The target was a ubiquitin-like protease family profile domain-containing protein from Triticum.

Target sequence: MESHAHRASPDELYRLLLEPDFACHAIAGENTTRIMSIQRQFIGNEVKCNIANCRMVTIPAVMQHGWCCFNWDMMAHVITIMDPMAYQTEDTTRKTCLMYEADKIHDALFDCIEEFFTEWHCSRHSWTKKTPLLSTTTFTRYAC

Starting binder sequence: MTNRERLIAFLRQFAAEVFEQDGLDDEDLDFDDDDFDDVLADYDEDEDLDDDEVGEAFVRGVFSVLAKYEPELGDYYMDRFDRRYGRR

Modelled complex:
């Protein structure tokens, strides 16, 4: 089955955290592969995460409707939309907006992967999205 | 529910996502609310965080979670973020 020996070396990072400007450019519909501040997040001497060994990509976003964090599980092919406002009520309009933005960011992410890592075989298809709500039980576990 | 409480709940959920992906047992997780005190130290306890403050603290909190489990990773990304936004 899977080998646990395929873990990155101690000096190699296996989670990629992008800067907030990535999501901004992606949502605006710009070609992120041609933006230098984006390129330096994937390639070059300062990048310590080899995308072929990457297990998770985390993309914080600053948008008109506030901060949100998008998380790609590269093994499970799941995008988790971690919305700090998704506690009190399901806001269908906000949820739909975030799902569209996740799709735009997803395409931009894989445009970059395909542009910069041409021998990497990770499909951009067959991804699912999760939109978890915050659980009050996380706080009340210790108060009860 | 205050934005501060919401932030802590999200950071605990993010930590759980990282823990699950790495396949670590609950016994390996040593995470409590005090781990976020440094992230929250810059914000007034008497006033709730506004939406911008929650977002910034959330990003810094994500790096703090990673630093607890993988210090080199968390420190690297926190330093990169501070270069872009500076310390407040």
């Amino acid at each position: 089955m899977e080998s646990h020996a395929h873990r990155a070396s101690p000096d190699e990072l296996y989670r990629l955290l992008l800067e907030p400007d990535f999501a901004c450019h992606a949502i605006a519909g710009e070609n992120t592969t041609r933006i230098m501040s984006i390129q330096r997040q994937f390639i070059g001497n300062e990048v310590k995460c080899n995308i072929a060994n990457c297990r998770m990509v985390t993309i914080p976003a600053v948008m008109q409707h506030g901060w949100c964090c998008f998380n790609w599980d590269m093994m499970a092919h799941v995008i988790t939309i971690m919305d700090p406002m998704a506690y009190q009520t399901e806001d269908t309009t906000r949820k739909t907006c975030l799902m569209y933005e996740a799709d735009k960011i997803h395409d931009a992410l894989f445009d970059c992967i395909e542009e910069f890592f041409t021998e990497w075989h990770c499909s951009r298809h067959s991804w699912t999205k999760k939109t978890p709500l915050l659980s009050t039980t996380t706080f009340t576990r210790y108060a009860c | 529910m205050t934005n501060r409480e919401r932030l802590i709940a999200f950071l605990r959920q993010f930590a759980a996502e990282v823990f699950e992906q790495d396949g670590l047992d609950d016994e390996d997780l040593d995470f409590d609310d005090d781990d976020f005190d440094d992230v929250l130290a810059d914000y007034d306890e008497d006033e709730d965080l506004d939406d911008d403050e929650v977002g910034e603290a959330f990003v810094r909190g994500v790096f703090s979670v990673l630093a607890k489990y993988e210090p080199e990773l968390g420190d690297y990304y926190m330093d990169r973020f501070d270069r872009r936004y500076g310390r407040r």

Every structure and binding outcome described here was predicted by a computer model, and none was measured in an experiment.

The first candidate carried Glu17Phe in binder helix 1, where the glutamate had formed a salt bridge with target Lys130. It ranked higher than the starting binder and became the parent sequence, the design on which further candidates were built and against which they were judged. The new ring lay against target Met56, Asn71, Thr80 and Met82. Covering this methionine-rich strand surface was probably worth more than the ion pair.

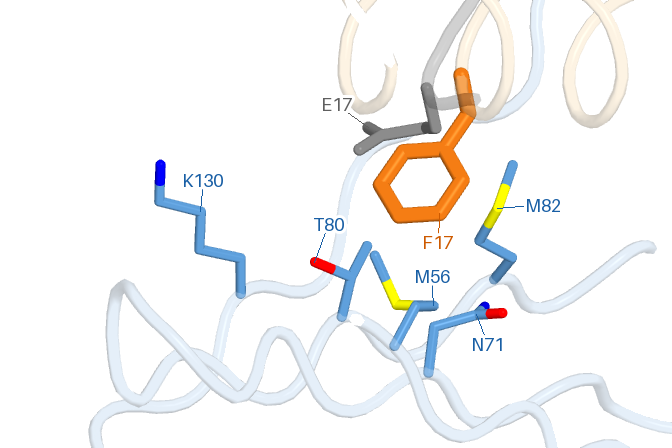
Binder Glu17Phe, with the old side chain in gray, the new one in orange, and target Met56, Asn71, Thr80, Met82 and Lys130 in blue. In every panel, a dashed line is a polar contact in that particular model; a bond that most other predictions lack is treated as absent in the text.

Leu66Val and Arg84Tyr came together. In binder helix 3, Leu66 had touched target Leu17; in helix 4, Arg84 had met target Ser37 and formed salt bridges with Glu19 and Asp21. The predicted effect was strongly positive, and both substitutions were kept. Val66 reached target Arg15 as well as Leu17, while Tyr84 lay along target Glu19, Pro20 and Asp21. Close packing may again have outweighed charge pairing, although neither substitution was tested alone.

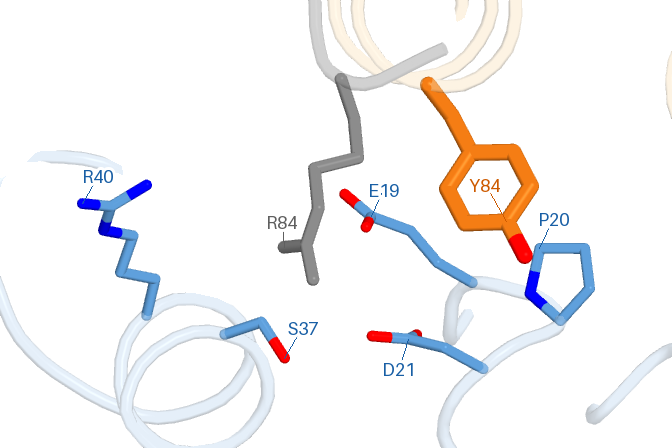
Binder Arg84Tyr beside target Glu19, Pro20, Asp21, Ser37 and Arg40.

The next candidate combined Phe19Lys, at a helix 1 position without lasting target contact, and Gly55Ala, where the helix 3 glycine had only grazed target Val62. It was predicted to bind better, so both entered the parent sequence. Lys19 stayed off the interface, whereas Ala55 settled against target Val62. The added methyl group plausibly filled a small gap and steadied the helix, but the lysine may also have contributed.

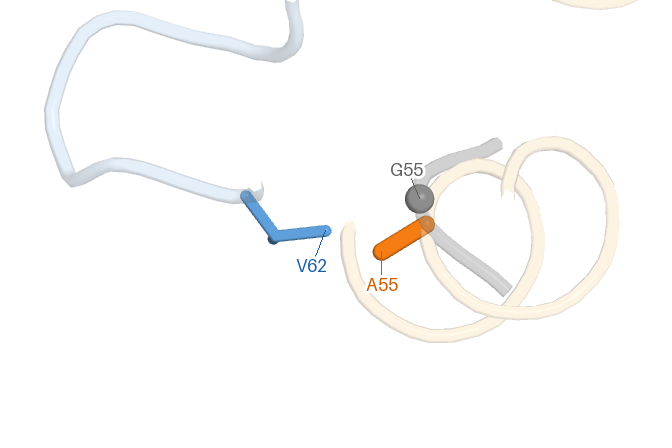
Binder Gly55Ala next to target Val62.

Arg80Leu and Tyr84Arg both altered helix 4. Binder Arg80 had made a salt bridge with target Glu19 and a hydrogen bond with Gln41, and Tyr84 had covered target Glu19 through Asp21, hydrogen bonding to the Asp21 backbone. This candidate ranked lower and was set aside. Leu80 merely rested on target Glu19. Arg84 paired with target Glu19 and Glu46 but sat near the positive Arg40, so lost hydrogen bonds and charge repulsion were both possible causes.

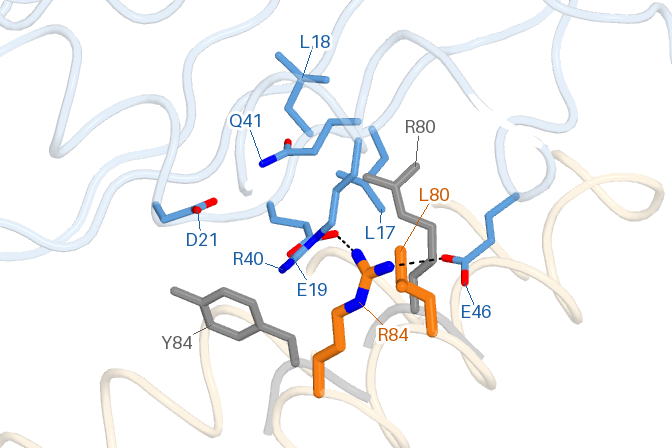
Binder Tyr84Arg and Arg80Leu among target Glu19, Asp21, Arg40, Gln41 and Glu46.

Arg6Gln was paired with Ala67Arg. In helix 1, Arg6 had lain against target Pro84 and Met85 and hydrogen bonded to the Pro84 backbone; Ala67, in helix 3, had no regular partner. The candidate was predicted to bind much worse and was dropped. Gln6 touched target Trp67 and Pro84 without that hydrogen bond, and Arg67 found no partner. Arginine's reach may have mattered at this target loop, though an indirect cost of Arg67 could not be excluded.

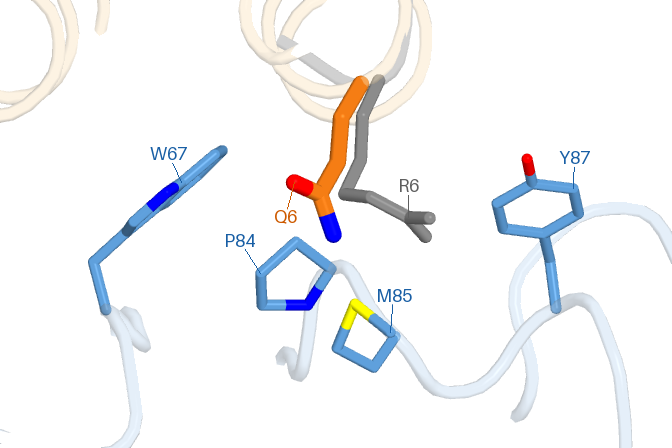
Binder Arg6Gln with target Trp67, Pro84, Met85 and Tyr87.

Arg12Tyr changed a helix 1 residue that then had no consistent contact, and Ala55Trp replaced the alanine resting on target Val62. Their predicted effect was strongly negative, and neither was retained. Tyr12 met target Thr138, and Trp55 touched target Pro20 and Val62, but the binder's own Val62 lost target Pro60 and Cys69. The bulky indole may have wedged helix 3 away from the target's strands.

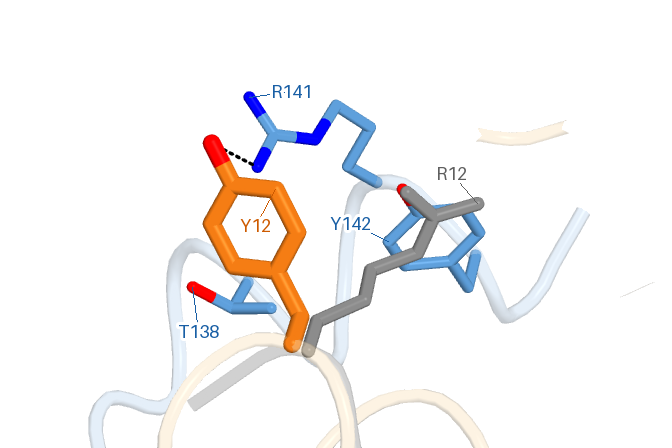
Binder Arg12Tyr near target Thr138, Arg141 and Tyr142.

Phe36Leu and Tyr69Pro followed. Phe36, in binder helix 2, had been outside the interface, while the loop residue Tyr69 had hydrogen bonded through its backbone to target Arg7. The candidate ranked higher and became the parent sequence. Neither new residue held on to the target, and a few contacts elsewhere disappeared, so the contacts did not explain the gain.

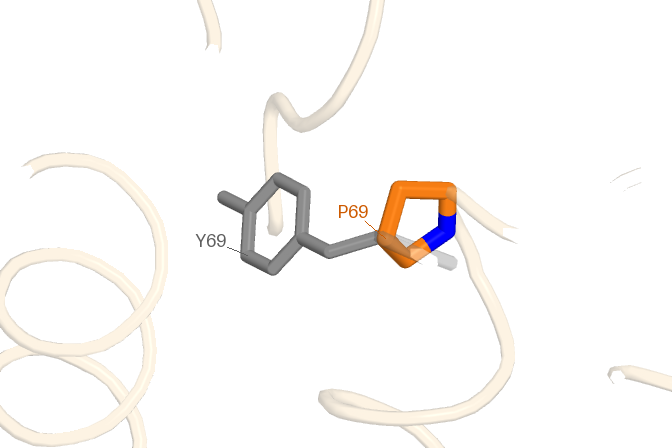
Binder Tyr69Pro, with no target residue near enough to draw.

Met1Gly removed the binder's N-terminal side chain, which had leaned on target Tyr87 and Phe139. The predicted effect was about neutral, and the parent sequence kept its methionine. Glycine made no lasting contact, and binder Arg6 lost its hydrogen bond to target Pro84. This suggested that neither the terminal packing nor that bond by itself was essential.

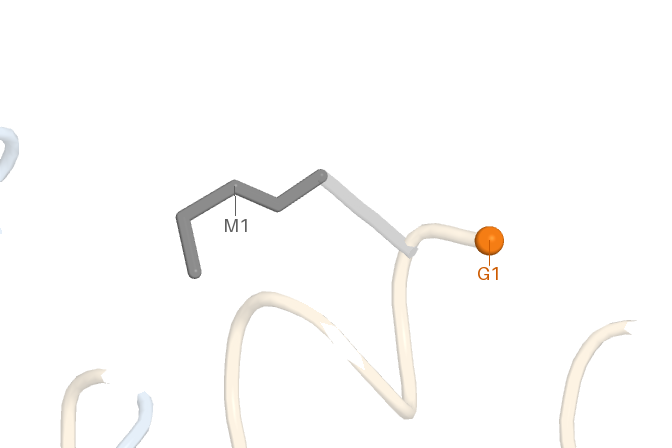
Binder Met1Gly, with the old binder overlaid on the new pose and no target residue within drawing range.

Arg83Thr and Tyr84Ile changed neighbors in helix 4. Arg83 had formed a salt bridge with target Glu46, and Tyr84 had spanned target Glu19, Pro20 and Asp21. The candidate ranked about level with the parent sequence, which stayed in place. Thr83 let go of the target, and Ile84 touched only target Glu19, while binder Phe63 picked up target Pro20. Position 84 perhaps needed an uncharged packing group more than tyrosine specifically.

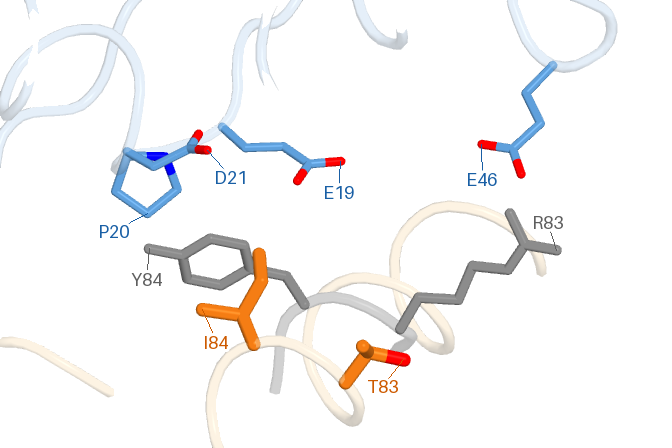
Binder Tyr84Ile and Arg83Thr with target Glu19, Pro20, Asp21 and Glu46.

In Val54Phe with Tyr76Phe, the helix 3 valine had touched target Trp67 and the helix 4 tyrosine target Lys48. This pair ranked far lower and was discarded. Both new rings kept those partners, and Phe76 added target Glu46. However, binder Leu7 and Phe10 lost contact with target Trp67, so the larger residue at 54 may have crowded helix 1 away. A cost from removing the tyrosine hydroxyl also remained possible.

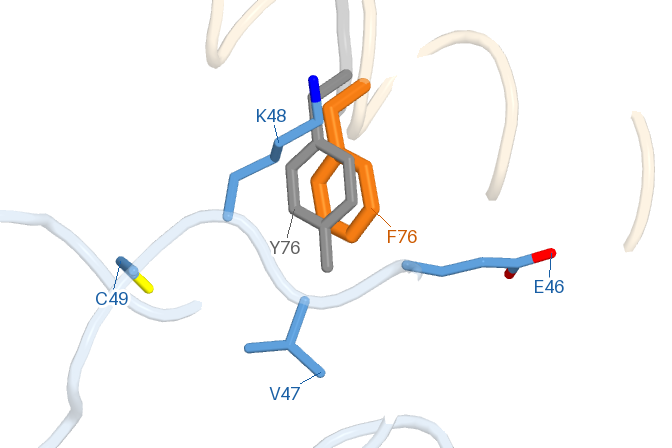
Binder Tyr76Phe alongside target Glu46, Val47, Lys48 and Cys49.

Phe14Leu and Phe63Tyr altered two aromatic residues. In helix 1, Phe14 had covered target Thr58, Cys69 and Met82; in helix 3, Phe63 had met target Leu17 and Glu19. The predicted effect was negative, leaving the parent sequence unchanged. Leu14 reached only target Met82, while Tyr63 gained hydrogen bonds to the backbone of target Leu18 and Glu19. Those bonds apparently did not repay the thinner packing on the strands.

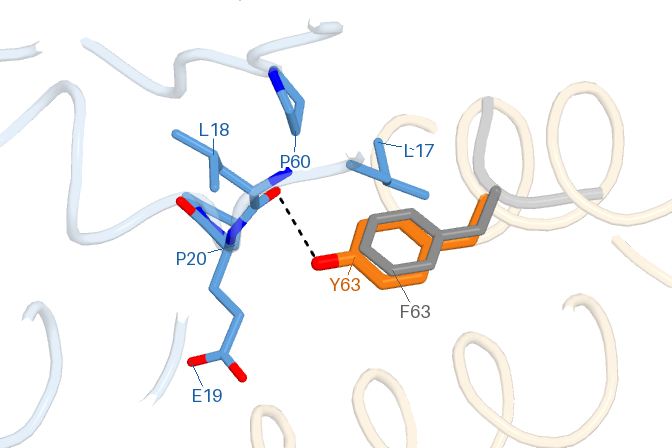
Binder Phe63Tyr with target Leu17, Leu18, Glu19, Pro20 and Pro60.

Another candidate joined Arg6Ala to Tyr84Arg. Arg6 had engaged target Pro84, Met85 and Tyr87, and Tyr84 the target stretch from Glu19 to Asp21. It was predicted to bind much worse and was not kept. Ala6 only brushed target Trp67 and Met85, and Arg84 traded the ring's packing for salt bridges with target Glu19 and Asp21. Lost surface coverage at either site could have been responsible, consistent with the earlier candidates containing Gln6 or Arg84.

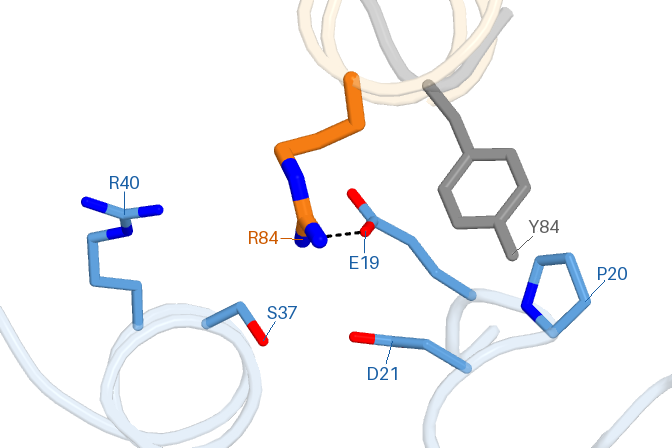
Binder Tyr84Arg beside target Glu19, Pro20, Asp21, Ser37 and Arg40.

Asp33Ala came with Phe58Gln. In helix 2, Asp33 had paired with target Arg141, and in helix 3, Phe58 had nestled among target Pro60, Val62, Trp67, Cys68 and Cys69. The candidate ranked far lower and was abandoned. The binder took up a different pose, with Ala33 free of the target and Gln58 just skimming target Arg94. A polar amide probably could not replace the ring as a hydrophobic anchor, though the salt bridge was lost too.

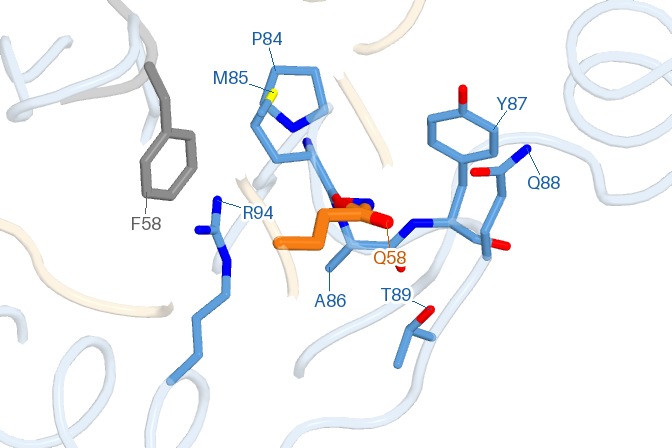
Binder Phe58Gln, with the old binder overlaid on the new pose, near target Pro84, Met85, Tyr87 and Arg94.

Val18Phe was tried with Arg80Leu. Val18, in helix 1, had touched target Arg15, while Arg80 had bonded to target Glu19, Gln41 and the Leu17 backbone. The predicted effect was strongly negative, and the parent sequence stood. Phe18 added target Met56, but Leu80 hardly reached target Glu19. Both candidates containing Leu80 had now ranked lower, pointing to a need for arginine's polar bonds without isolating it.

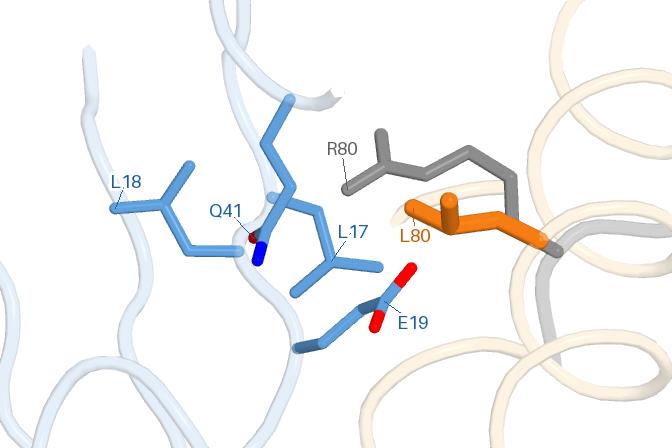
Binder Arg80Leu with target Leu17, Leu18, Glu19 and Gln41.

Phe14Leu returned alongside Val66Ala. Phe14 had contacted target Thr58, Cys69 and Met82, and Val66 target Arg15 and Leu17. Predicted to bind worse, this candidate was also left behind. Leu14 retained only target Met82 and Ala66 only target Leu17, so the smaller side chains likely left the strand surface underfilled.

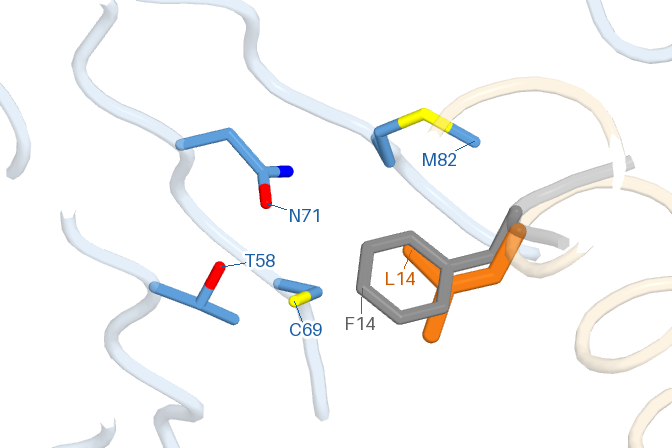
Binder Phe14Leu facing target Thr58, Cys69, Asn71 and Met82.

Arg12Leu was combined with Asp25Tyr. In this parent sequence, Arg12 had lain against target Thr138 and Arg141 and hydrogen bonded to the Thr138 backbone, whereas the binder loop residue Asp25 had no stable partner. The candidate ranked lower and was not adopted. Neither new side chain engaged the target, making the loss of the arginine's contacts the simplest explanation.

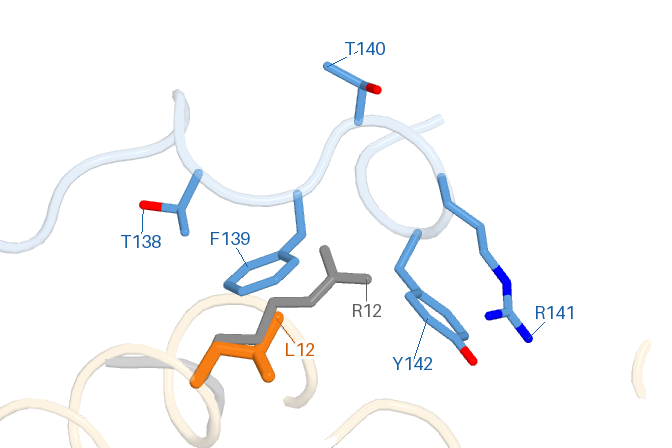
Binder Arg12Leu near target Thr138, Phe139, Arg141 and Tyr142.

Ala9Ile and Leu40Phe changed a helix 1 alanine that had touched target Phe139 and a helix 2 leucine outside the interface. Predicted binding was essentially unchanged, and neither was carried forward. Ile9 rested on target Thr136 instead, while Phe40 remained uninvolved. One small contact seemed to have replaced another of similar value.

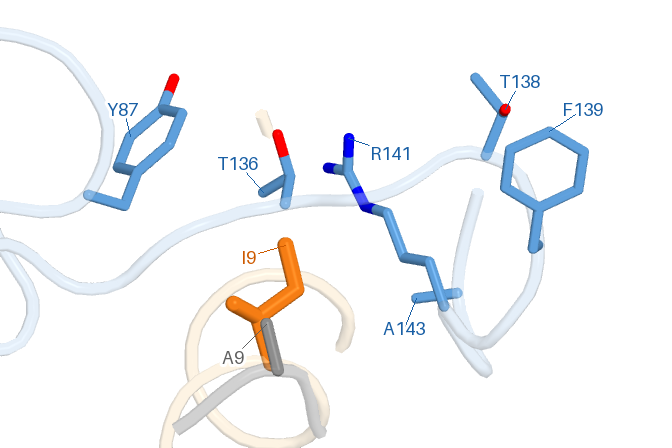
Binder Ala9Ile among target Tyr87, Thr136, Thr138 and Phe139.

The best design overall was the parent sequence carrying Glu17Phe, Phe19Lys, Phe36Leu, Gly55Ala, Leu66Val, Tyr69Pro and Arg84Tyr. It ranked far higher than the starting binder, and its interface was predicted with confidence.

Final binder sequence: MTNRERLIAFLRQFAAFVKEQDGLDDEDLDFDDDDLDDVLADYDEDEDLDDDEVAEAFVRGVFSVVAKPEPELGDYYMDRFDRYYGRR

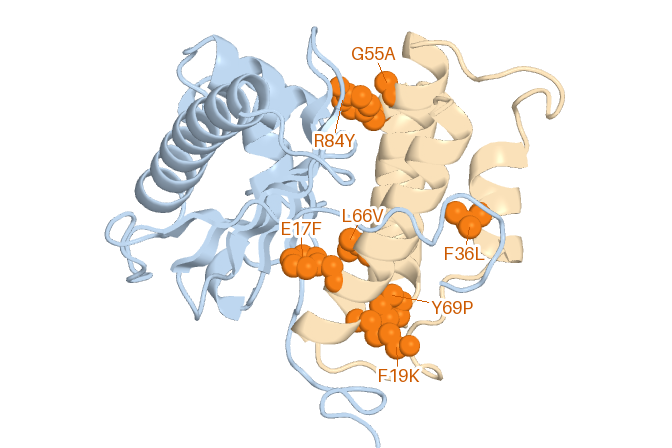
The whole final complex, with the target in pale blue, the binder in pale orange, and side chains that differ from the start as orange spheres.

The predictions favored a binder that covered the target's strands with hydrophobic rings: Phe14 and Phe17 around target Met82, and Phe58 among target Pro60, Trp67 and Cys69. Beside these they favored compact side chains, with valine at binder positions 54 and 66 and alanine at 55. At the edges, they preferred long polar side chains able to reach the target backbone, namely binder Arg6, Arg12 and Arg80, and an uncharged residue such as tyrosine at binder position 84, beside target Glu19.

Most substitutions came in pairs, so these preferences were largely inferred, and only Phe17 was isolated as a gain. Within that limit, the predictions argued against making binder position 58 polar, shrinking 14, adding large rings at 54 or 55, shortening the arginines at 6, 12 and 80, or placing arginine at 84 simply because acidic target residues lay nearby.